# Designing an antibody Fv against an FeS cluster biogenesis domain

The starting design is an antibody Fv modelled against an FeS cluster biogenesis domain-containing protein from Actinomycetota. All structures and binding outcomes here are computed, not measured.

Target: MLTLTPSAVEAVDALLHSPAVPDDAGLRIATAGESQLSVEIVPEPAPGDQVIEDGGARVFVDPEAAPMLDDVQLEARAQGDQIAFGLRPRFGGNGSGG

Starting design: VH: QVQLQQSGAELARPGASVKLSCKATGYTFTDYTIQWVKQRPGQGMEWIGAIMPYVGWTRYTQKFKGKATLTADKSSSTAFMQLRSLASEDSAVYYCARTPVGKGTPAFDYWGQGTTLTVSS VL: QAVVTQESALTTSPGETVTLTCRSSTGEDQIGVNYNWVQEKPDHLFTGLIGGTTNRIPGVPARFSGSLIGDKAALTITGAQTEDEAIYFCALNLLLPNVFGGGTKLTVL

The two are predicted to dock like this:
Amino acid sequence: MLTLTPSAVEAVDALLHSPAVPDDAGLRIATAGESQLSVEIVPEPAPGDQVIEDGGARVFVDPEAAPMLDDVQLEARAQGDQIAFGLRPRFGGNGSGG
Amino acid sequence: QVQLQQSGAELARPGASVKLSCKATGYTFTDYTIQWVKQRPGQGMEWIGAIMPYVGWTRYTQKFKGKATLTADKSSSTAFMQLRSLASEDSAVYYCARTPVGKGTPAFDYWGQGTTLTVSS
Amino acid sequence: QAVVTQESALTTSPGETVTLTCRSSTGEDQIGVNYNWVQEKPDHLFTGLIGGTTNRIPGVPARFSGSLIGDKAALTITGAQTEDEAIYFCALNLLLPNVFGGGTKLTVL
């Protein structure tokens, strides 16, 4: 199951608390072509999405994308006024329990 | 048939404001985000920003914060872009295009025909 | 901001297979890096061809295909036709911002 690093929690929280973003909104991760993932803020989860909440962050994972995300963490990096999302391997033991 | 019909050419003076429109027909307006793009000869294509009409959420590239304001009217299925404090560098062709919301494979599938803005002193 | 780099121009002939490429400055571990291909024909006629790096948009001729080859996105035209002479833009569909390449002028002689 995908988990979020502190940088990802902070970045997603900031995006979801932009003006006009509804309370049920989340960062949706879905398949986009072969072996690719898309990332988008959506107003609500799609049917069957996995919902991951951590602090003020909410992430939705499309069922087709979920197997690709079992052993990874979502991280975020600021590059100027941009936010770049990436995946990193989860470390053994410690990452599973928080 | 999906169509994005943009408003006609605009001639403006420096310091003025203009409001461009993009009327959507042939699809459910609130299922798509409207993207706005600027094209100047020899300058390529610049993404200005986007609006999600379902909720009114807007995003802008930093260059266009304070310059452009995006709005949408769900009842008329029309998106708008207001450009303020016009200068000669704002002379360009402005396009609207759509991308689906929450589909996972966003694509700029349909484009408006463009609106030419000329700013002359 | 991410930078998108394309060939400035390519020349092909009717019936040939031609591949246009697009490279971005995004990292290898970055997600949400999805390539779009958009065709500009004379009279400012823009048509989407490919979204999600590989997905041909409905109504686009089957000779157009998108792929990821190494660290580059590619638009391949299998059996180019004279009407394929156009400018082809690659765009990154990122969360913020979307970024366009400089466009590739394709000449079909």

Numbering is sequential along each chain. Binder residues are marked VH or VL, and all others belong to the target.

CDR-L1 pairs its backbone with target strands at Leu37, Phe85 and Leu87, while CDR-L2 reaches Gln36 and CDR-L3 lies against Glu40, Gln82 and Phe85. CDR-H2 covers Val21, Pro22, Ile41 and Pro43, and the CDR-H3 backbone hydrogen-bonds to Arg28 and Glu40.

## VL Ile31Val

VL Ile31 in CDR-L1 nestles among Leu37, Val39, Phe85 and Leu87 and pairs backbones with Phe85. Shortening it to valine is predicted to destabilize the complex severely. No reliable pose emerges, suggesting that this hydrophobic patch needs isoleucine's extra carbon.

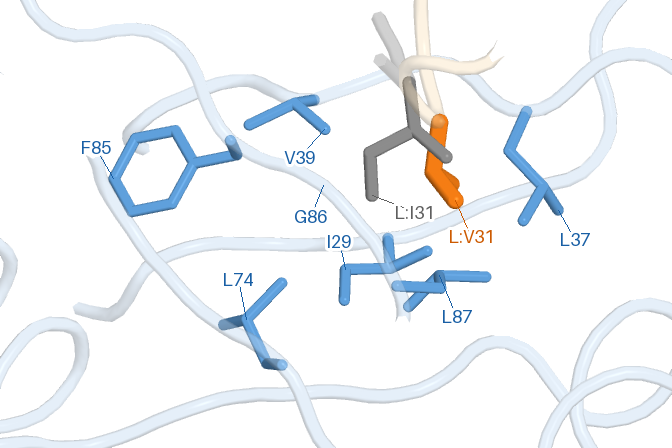
VL Ile31Val laid onto the earlier pose near Leu37, Val39, Phe85 and Leu87, with the old side chain gray, the new orange and target residues blue. Each close-up shows one of several predicted models, with close polar atoms joined by dashes; the text goes by what most predictions agree on, which may be fewer bonds.

## VH Val55Ser

VH Val55 in CDR-H2 rests on Pro22. The serine variant outperforms the start in silico and is carried forward. It keeps that contact and adds a hydrogen bond to the Ala20 backbone, which probably outweighs the loss of VH Gly102's bond to Arg28.

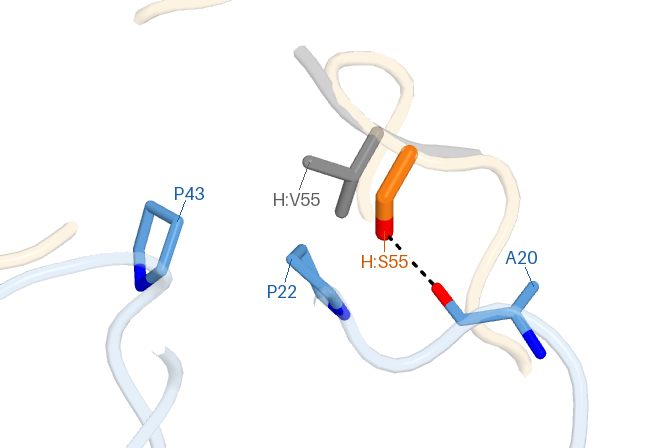
VH Val55Ser with Ala20, Pro22 and Pro43.

## VH Pro100Asn

VH Pro100 in CDR-H3 only grazes Glu40. With asparagine, predicted binding is much weaker. The new residue finds no lasting contact, and VH Gly104 loses its backbone hydrogen bond to Ser38. Proline's rigid ring may hold the loop in shape.

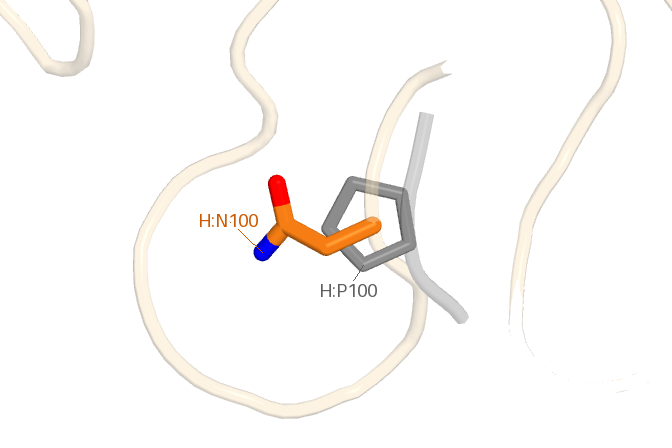
VH Pro100Asn, with no target residue close enough to draw.

## VL Leu95Val

VL Leu95 in CDR-L3 lies against Glu40 and Phe85. Valine leaves predicted binding about the same, so leucine stays. The smaller side chain touches Val39 and Phe85, apparently an even trade.

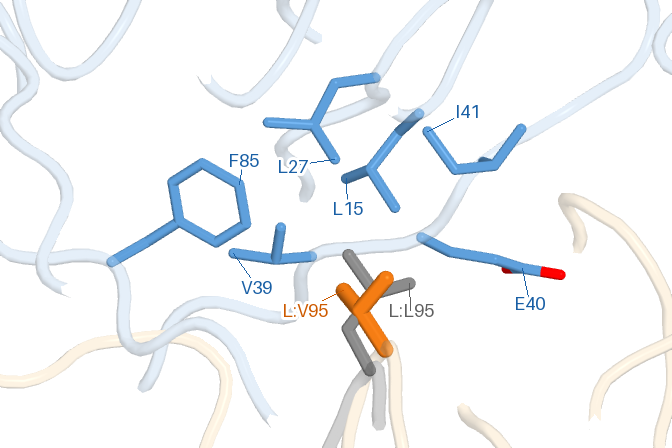
VL Leu95Val near Val39, Glu40 and Phe85.

## VH Gly104Ser

VH Gly104 in CDR-H3 hydrogen-bonds to Ser38 through its backbone. Serine here is predicted to impair binding. The bond disappears with no stable contact replacing it, perhaps because a side chain shifts the loop in this design.

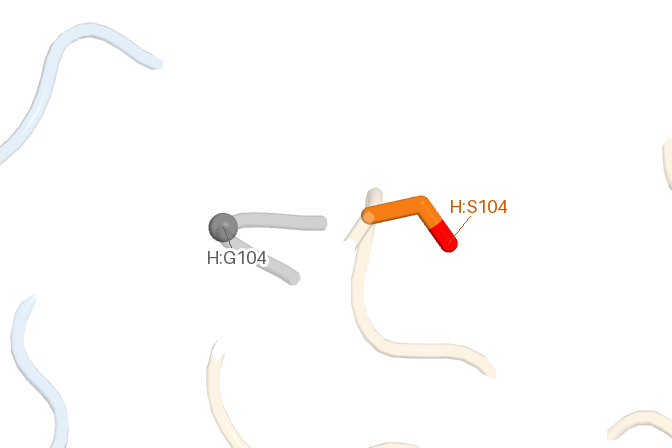
VH Gly104Ser, the old binder laid onto the new pose, with no target residue close enough to draw.

## VH Gly56Leu/Gly104Ala and VL Asn34Leu

VH Gly56 in CDR-H2 skims Ala20, VH Gly104 bonds to Ser38, and VL Asn34 in CDR-L1 brushes Ala32, Gln36, Leu37 and Ser38. Together the changes underperform the best design so far in silico. VL Leu34 settles against Ala32, Gln36 and Ser38, but VH Leu56 adds little, and the hydrogen bonds from VH positions 55 and 104 vanish. Those losses may explain the result, though no single change can be blamed.

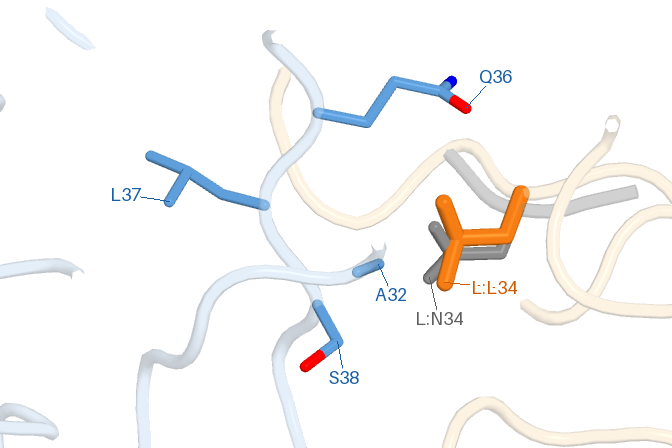
VL Asn34Leu with Ala32, Gln36, Leu37 and Ser38.

## VL Asp29Asn

VL Asp29 in CDR-L1 pairs backbones with Leu87 and sits near the like-charged Glu75. Asparagine makes no clear difference to predicted binding and is not kept. It hydrogen-bonds to Glu75 and Leu87, but neutrality also rules out the salt bridge to Arg77 seen in the start, so the effects may cancel.

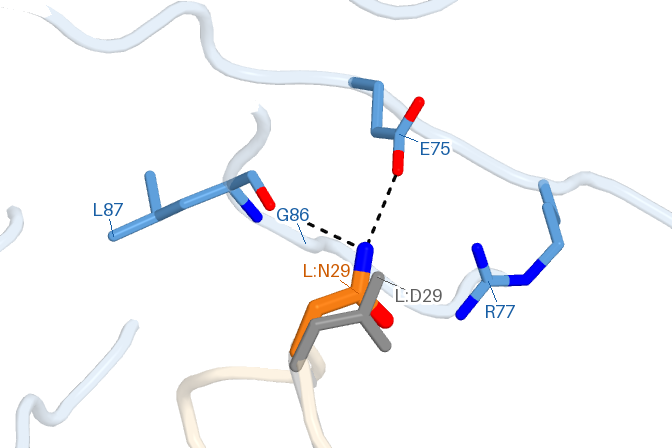
VL Asp29Asn near Glu75, Arg77 and Leu87.

## VH Val101Ile and VL Asn34Leu/Thr54Ser

VH Val101 in CDR-H3 lightly touches Glu40 and Pro43, VL Asn34 makes its loose contacts around Gln36, and VL Thr54 in CDR-L2 meets Glu34. This combination is predicted to stabilize the complex and becomes the best design so far.

VH Ile101 presses on Pro43, VL Leu34 fits against Ala32, Gln36 and Ser38, and VL Ser54 stays on Glu34. Nearby, VH Thr105 reaches Ala32, VL Thr53 reaches Glu34, and VL Gly52 pairs backbones with Gly33. A closer overall fit is the likely reason, but credit cannot be divided among the changes.

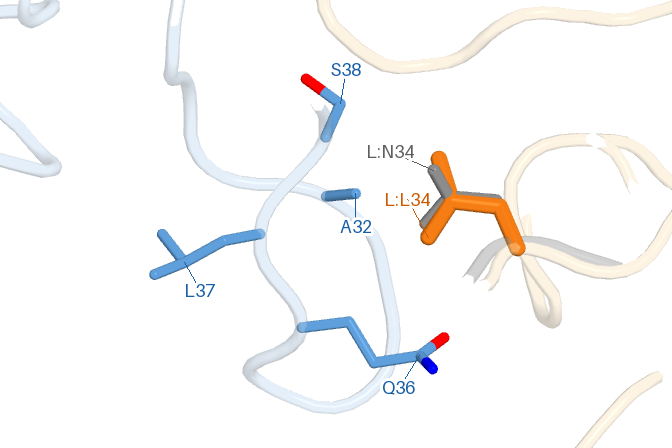
VL Asn34Leu beside Ala32, Gln36, Leu37 and Ser38.

## VH Gly102Thr

In the best design so far, the backbone of VH Gly102 in CDR-H3 bonds to both Arg28 and Glu40. Threonine is computed to be unfavorable. It touches Val42 and Pro43 instead, while VH Gly104, VH Thr105 and VL Gly52 lose contacts. A side chain seems to displace the loop.

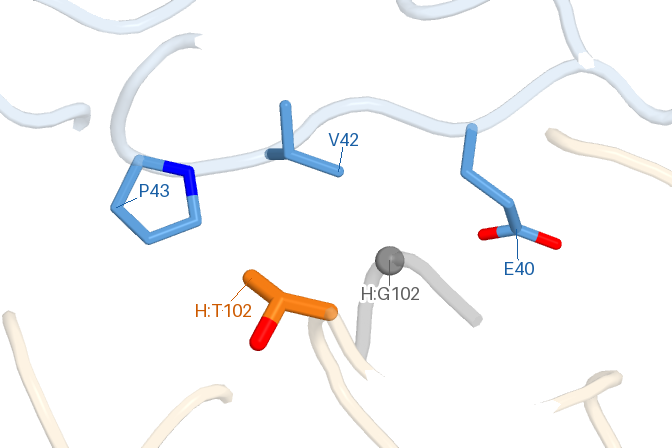
VH Gly102Thr with Glu40, Val42 and Pro43.

## VH Gly104Thr

Threonine replaces VH Gly104, whose backbone bonds to Ser38. Predicted binding is essentially unchanged, and glycine stays. The bond gives way to glancing contacts with Ala30, Thr31, Ala32 and Ser38, and VH Thr105 leaves Ala32. The contacts do not explain why this costs so little.

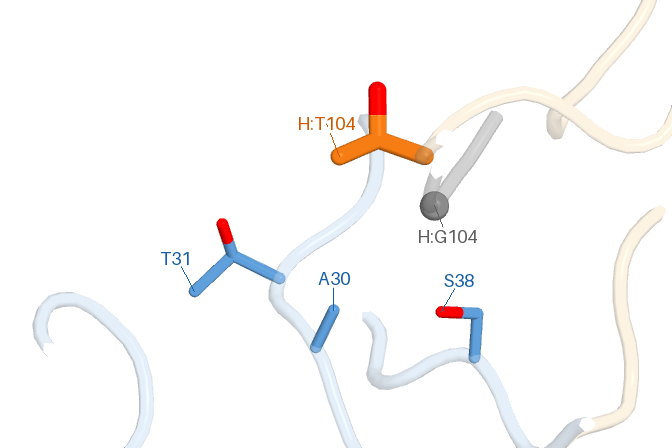
VH Gly104Thr with Ala30, Thr31 and Ser38.

## VH Ser55Trp

VH Ser55 touches Pro22 and bonds to the Ala20 backbone. Tryptophan is predicted to destabilize the complex. Its ring spreads over Pro22, Ile41, Val42 and Pro43, but the hydrogen bond goes, and VH Tyr54 and VH Trp57 lose contacts. The bulk appears to displace its neighbors.

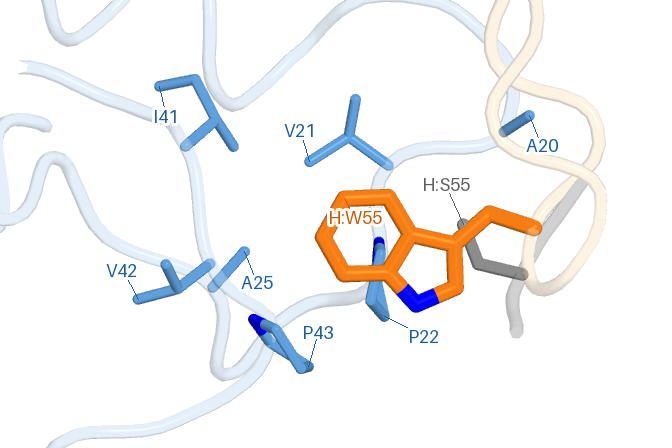
VH Ser55Trp near Ala20, Pro22, Ile41, Val42 and Pro43.

## VH Gly102Glu

Glutamate takes the place of VH Gly102, the backbone partner of Arg28 and Glu40. Predicted binding is weaker. Both bonds are lost, as is VH Gly104's bond to Ser38. The side chain lies on Pro43 near Glu44, where charge repulsion may add to the cost of moving the loop.

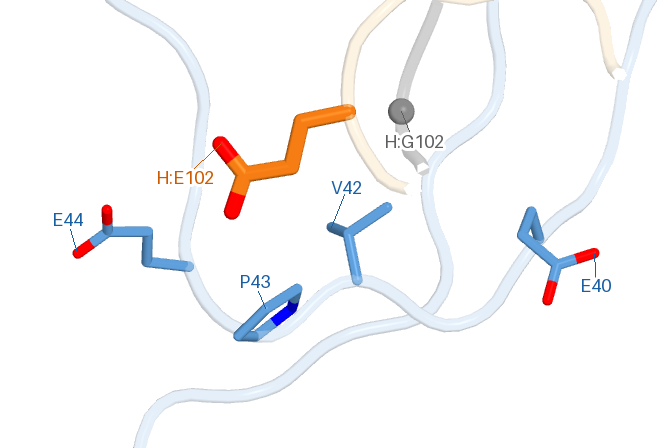
VH Gly102Glu near Glu40, Pro43 and Glu44.

## VH Gly102Asn

This variant puts neutral asparagine at VH Gly102, again where the backbone meets Arg28 and Glu40. It underperforms in silico. Asparagine touches Val42, and the same hydrogen bonds disappear. Three different side chains now share this pattern, pointing to a need for glycine's small size or flexibility.

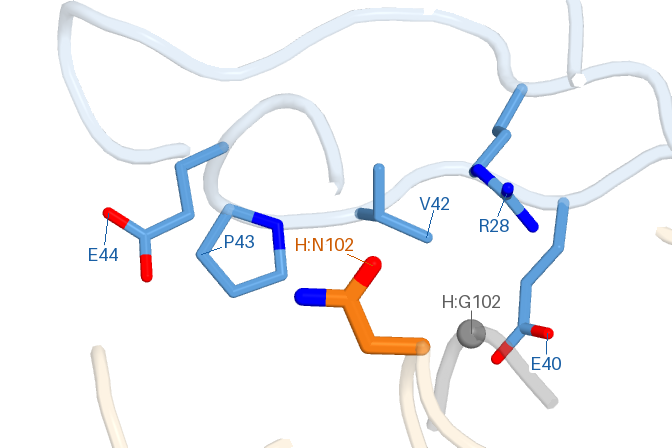
VH Gly102Asn near Arg28, Glu40 and Val42.

## VH Ser55Pro

Proline replaces VH Ser55, which contacts Ala20 and Pro22. The change is computed to be unfavorable. Proline touches both but cannot donate a hydrogen bond, and VH Tyr54 and VH Trp57 again lose contacts, possibly because the loop is reshaped.

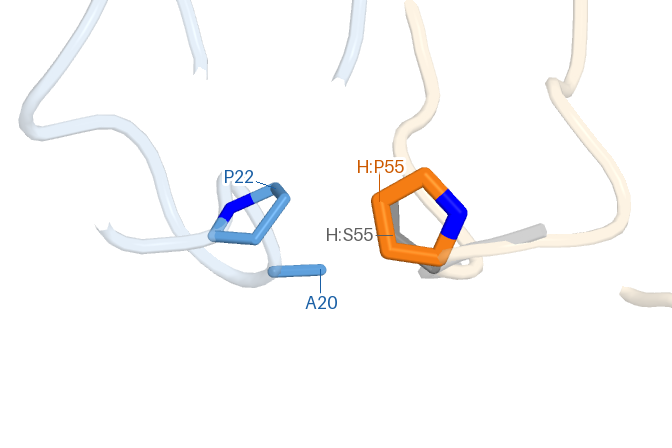
VH Ser55Pro with Ala20 and Pro22.

## VH Ser55Thr

Threonine adds a methyl group to VH Ser55, beside Ala20 and Pro22. This is predicted to impair binding. Despite its hydroxyl, threonine only rests on Pro22, while VH Tyr54 leaves Pro22 and VH Ile101 leaves Pro43. Branching may prevent the Ala20 bond, which of the residues tried only serine makes.

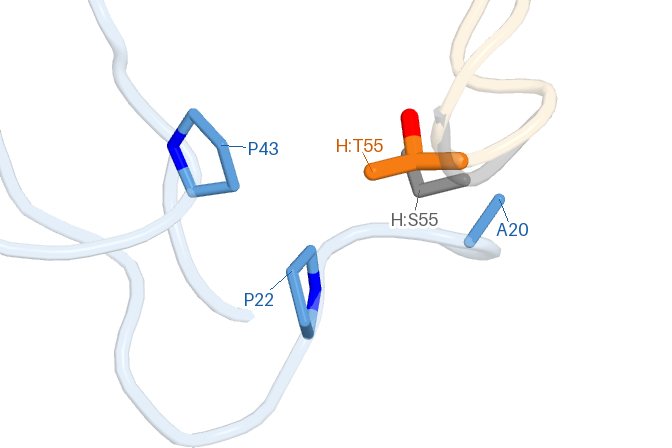
VH Ser55Thr with Ala20, Pro22 and Pro43.

## VH Gly104Ser in the updated design

Serine again replaces VH Gly104, the partner of Ser38, now alongside VH Ile101 and VL Leu34/Ser54. Predicted binding holds about level, and the change is not kept. Like threonine, serine loses the bond and grazes Ala30, Thr31, Ala32 and Ser38. Its earlier penalty suggests that tolerance here depends on the surrounding residues.

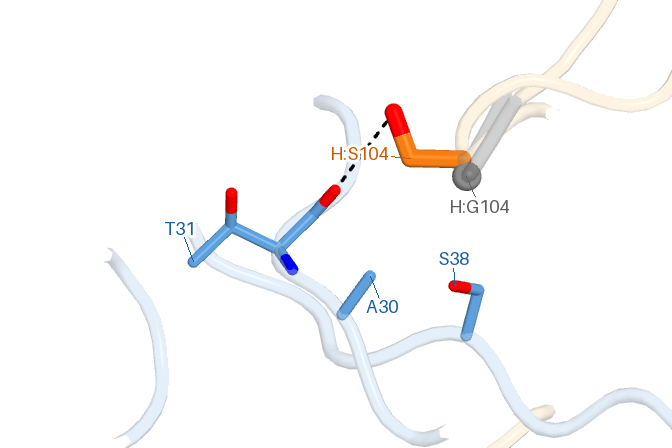
VH Gly104Ser with Ala30, Thr31 and Ser38.

## VL Pro97Ser

VL Pro97 in CDR-L3 leans on Gln82. With serine, predicted binding is stronger, and the change is carried forward. Serine hydrogen-bonds to Gln82 and VL Leu96 reaches Leu15, although VL Asp29 loses its backbone pairing with Leu87. A polar partner probably suits the glutamine, and removing the ring may free the loop.

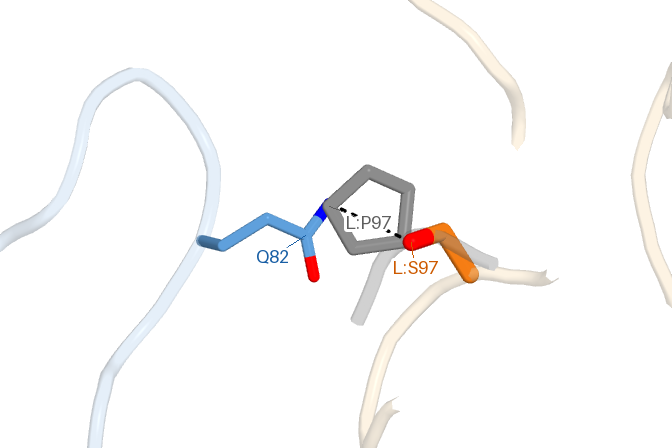
VL Pro97Ser with Gln82.

## VH Tyr54Leu

VH Tyr54 in CDR-H2 covers Pro22 and Pro43. Leucine performs about equally in silico, so tyrosine stays. Leucine keeps Pro43 while VH Met52 moves from Pro43 to Pro22, apparently leaving both prolines adequately covered.

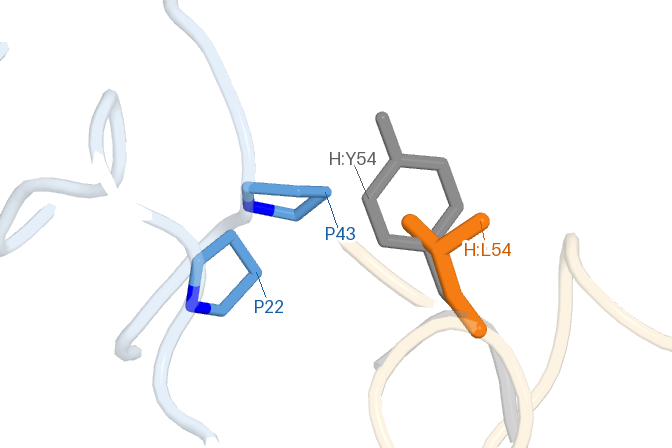
VH Tyr54Leu with Pro22 and Pro43.

## The final design

The best design overall carries VH Val55Ser/Val101Ile and VL Asn34Leu/Thr54Ser/Pro97Ser. Its predicted binding is much stronger than the start's, and its interface is modelled with confidence.

Final design: VH: QVQLQQSGAELARPGASVKLSCKATGYTFTDYTIQWVKQRPGQGMEWIGAIMPYSGWTRYTQKFKGKATLTADKSSSTAFMQLRSLASEDSAVYYCARTPIGKGTPAFDYWGQGTTLTVSS VL: QAVVTQESALTTSPGETVTLTCRSSTGEDQIGVLYNWVQEKPDHLFTGLIGGTSNRIPGVPARFSGSLIGDKAALTITGAQTEDEAIYFCALNLLLSNVFGGGTKLTVL

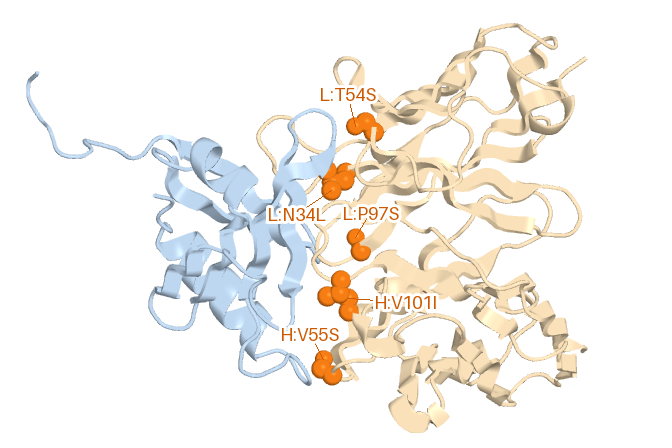
The final complex, with the target pale blue, the binder pale orange and changed side chains as orange spheres.

## What this target wants from a binder

The predictions favor isoleucine at VL 31, filling the hydrophobic patch of Leu37, Val39, Phe85 and Leu87 while CDR-L1 pairs with the target's strands. In CDR-H3 they favor proline at VH 100, probably for loop shape, and glycine at VH 102 for backbone bonds to Arg28 and Glu40.

Serine is favored at VH 55 and VL 97, where it hydrogen-bonds to the Ala20 backbone and to Gln82. VH Ile101, VL Leu34 and VL Ser54 are supported only as a set. VH 54 and VL 95 tolerate the other hydrophobic residues tried, and VL 29 accepts asparagine.

The predictions argue against shortening VL Ile31, replacing VH Pro100, adding a side chain at VH 102, or placing bulky, branched or cyclic residues at VH 55. Side chains at VH 104 are neutral at best. At VH 55 and 102, extra packing does not make up for lost hydrogen bonds in the models.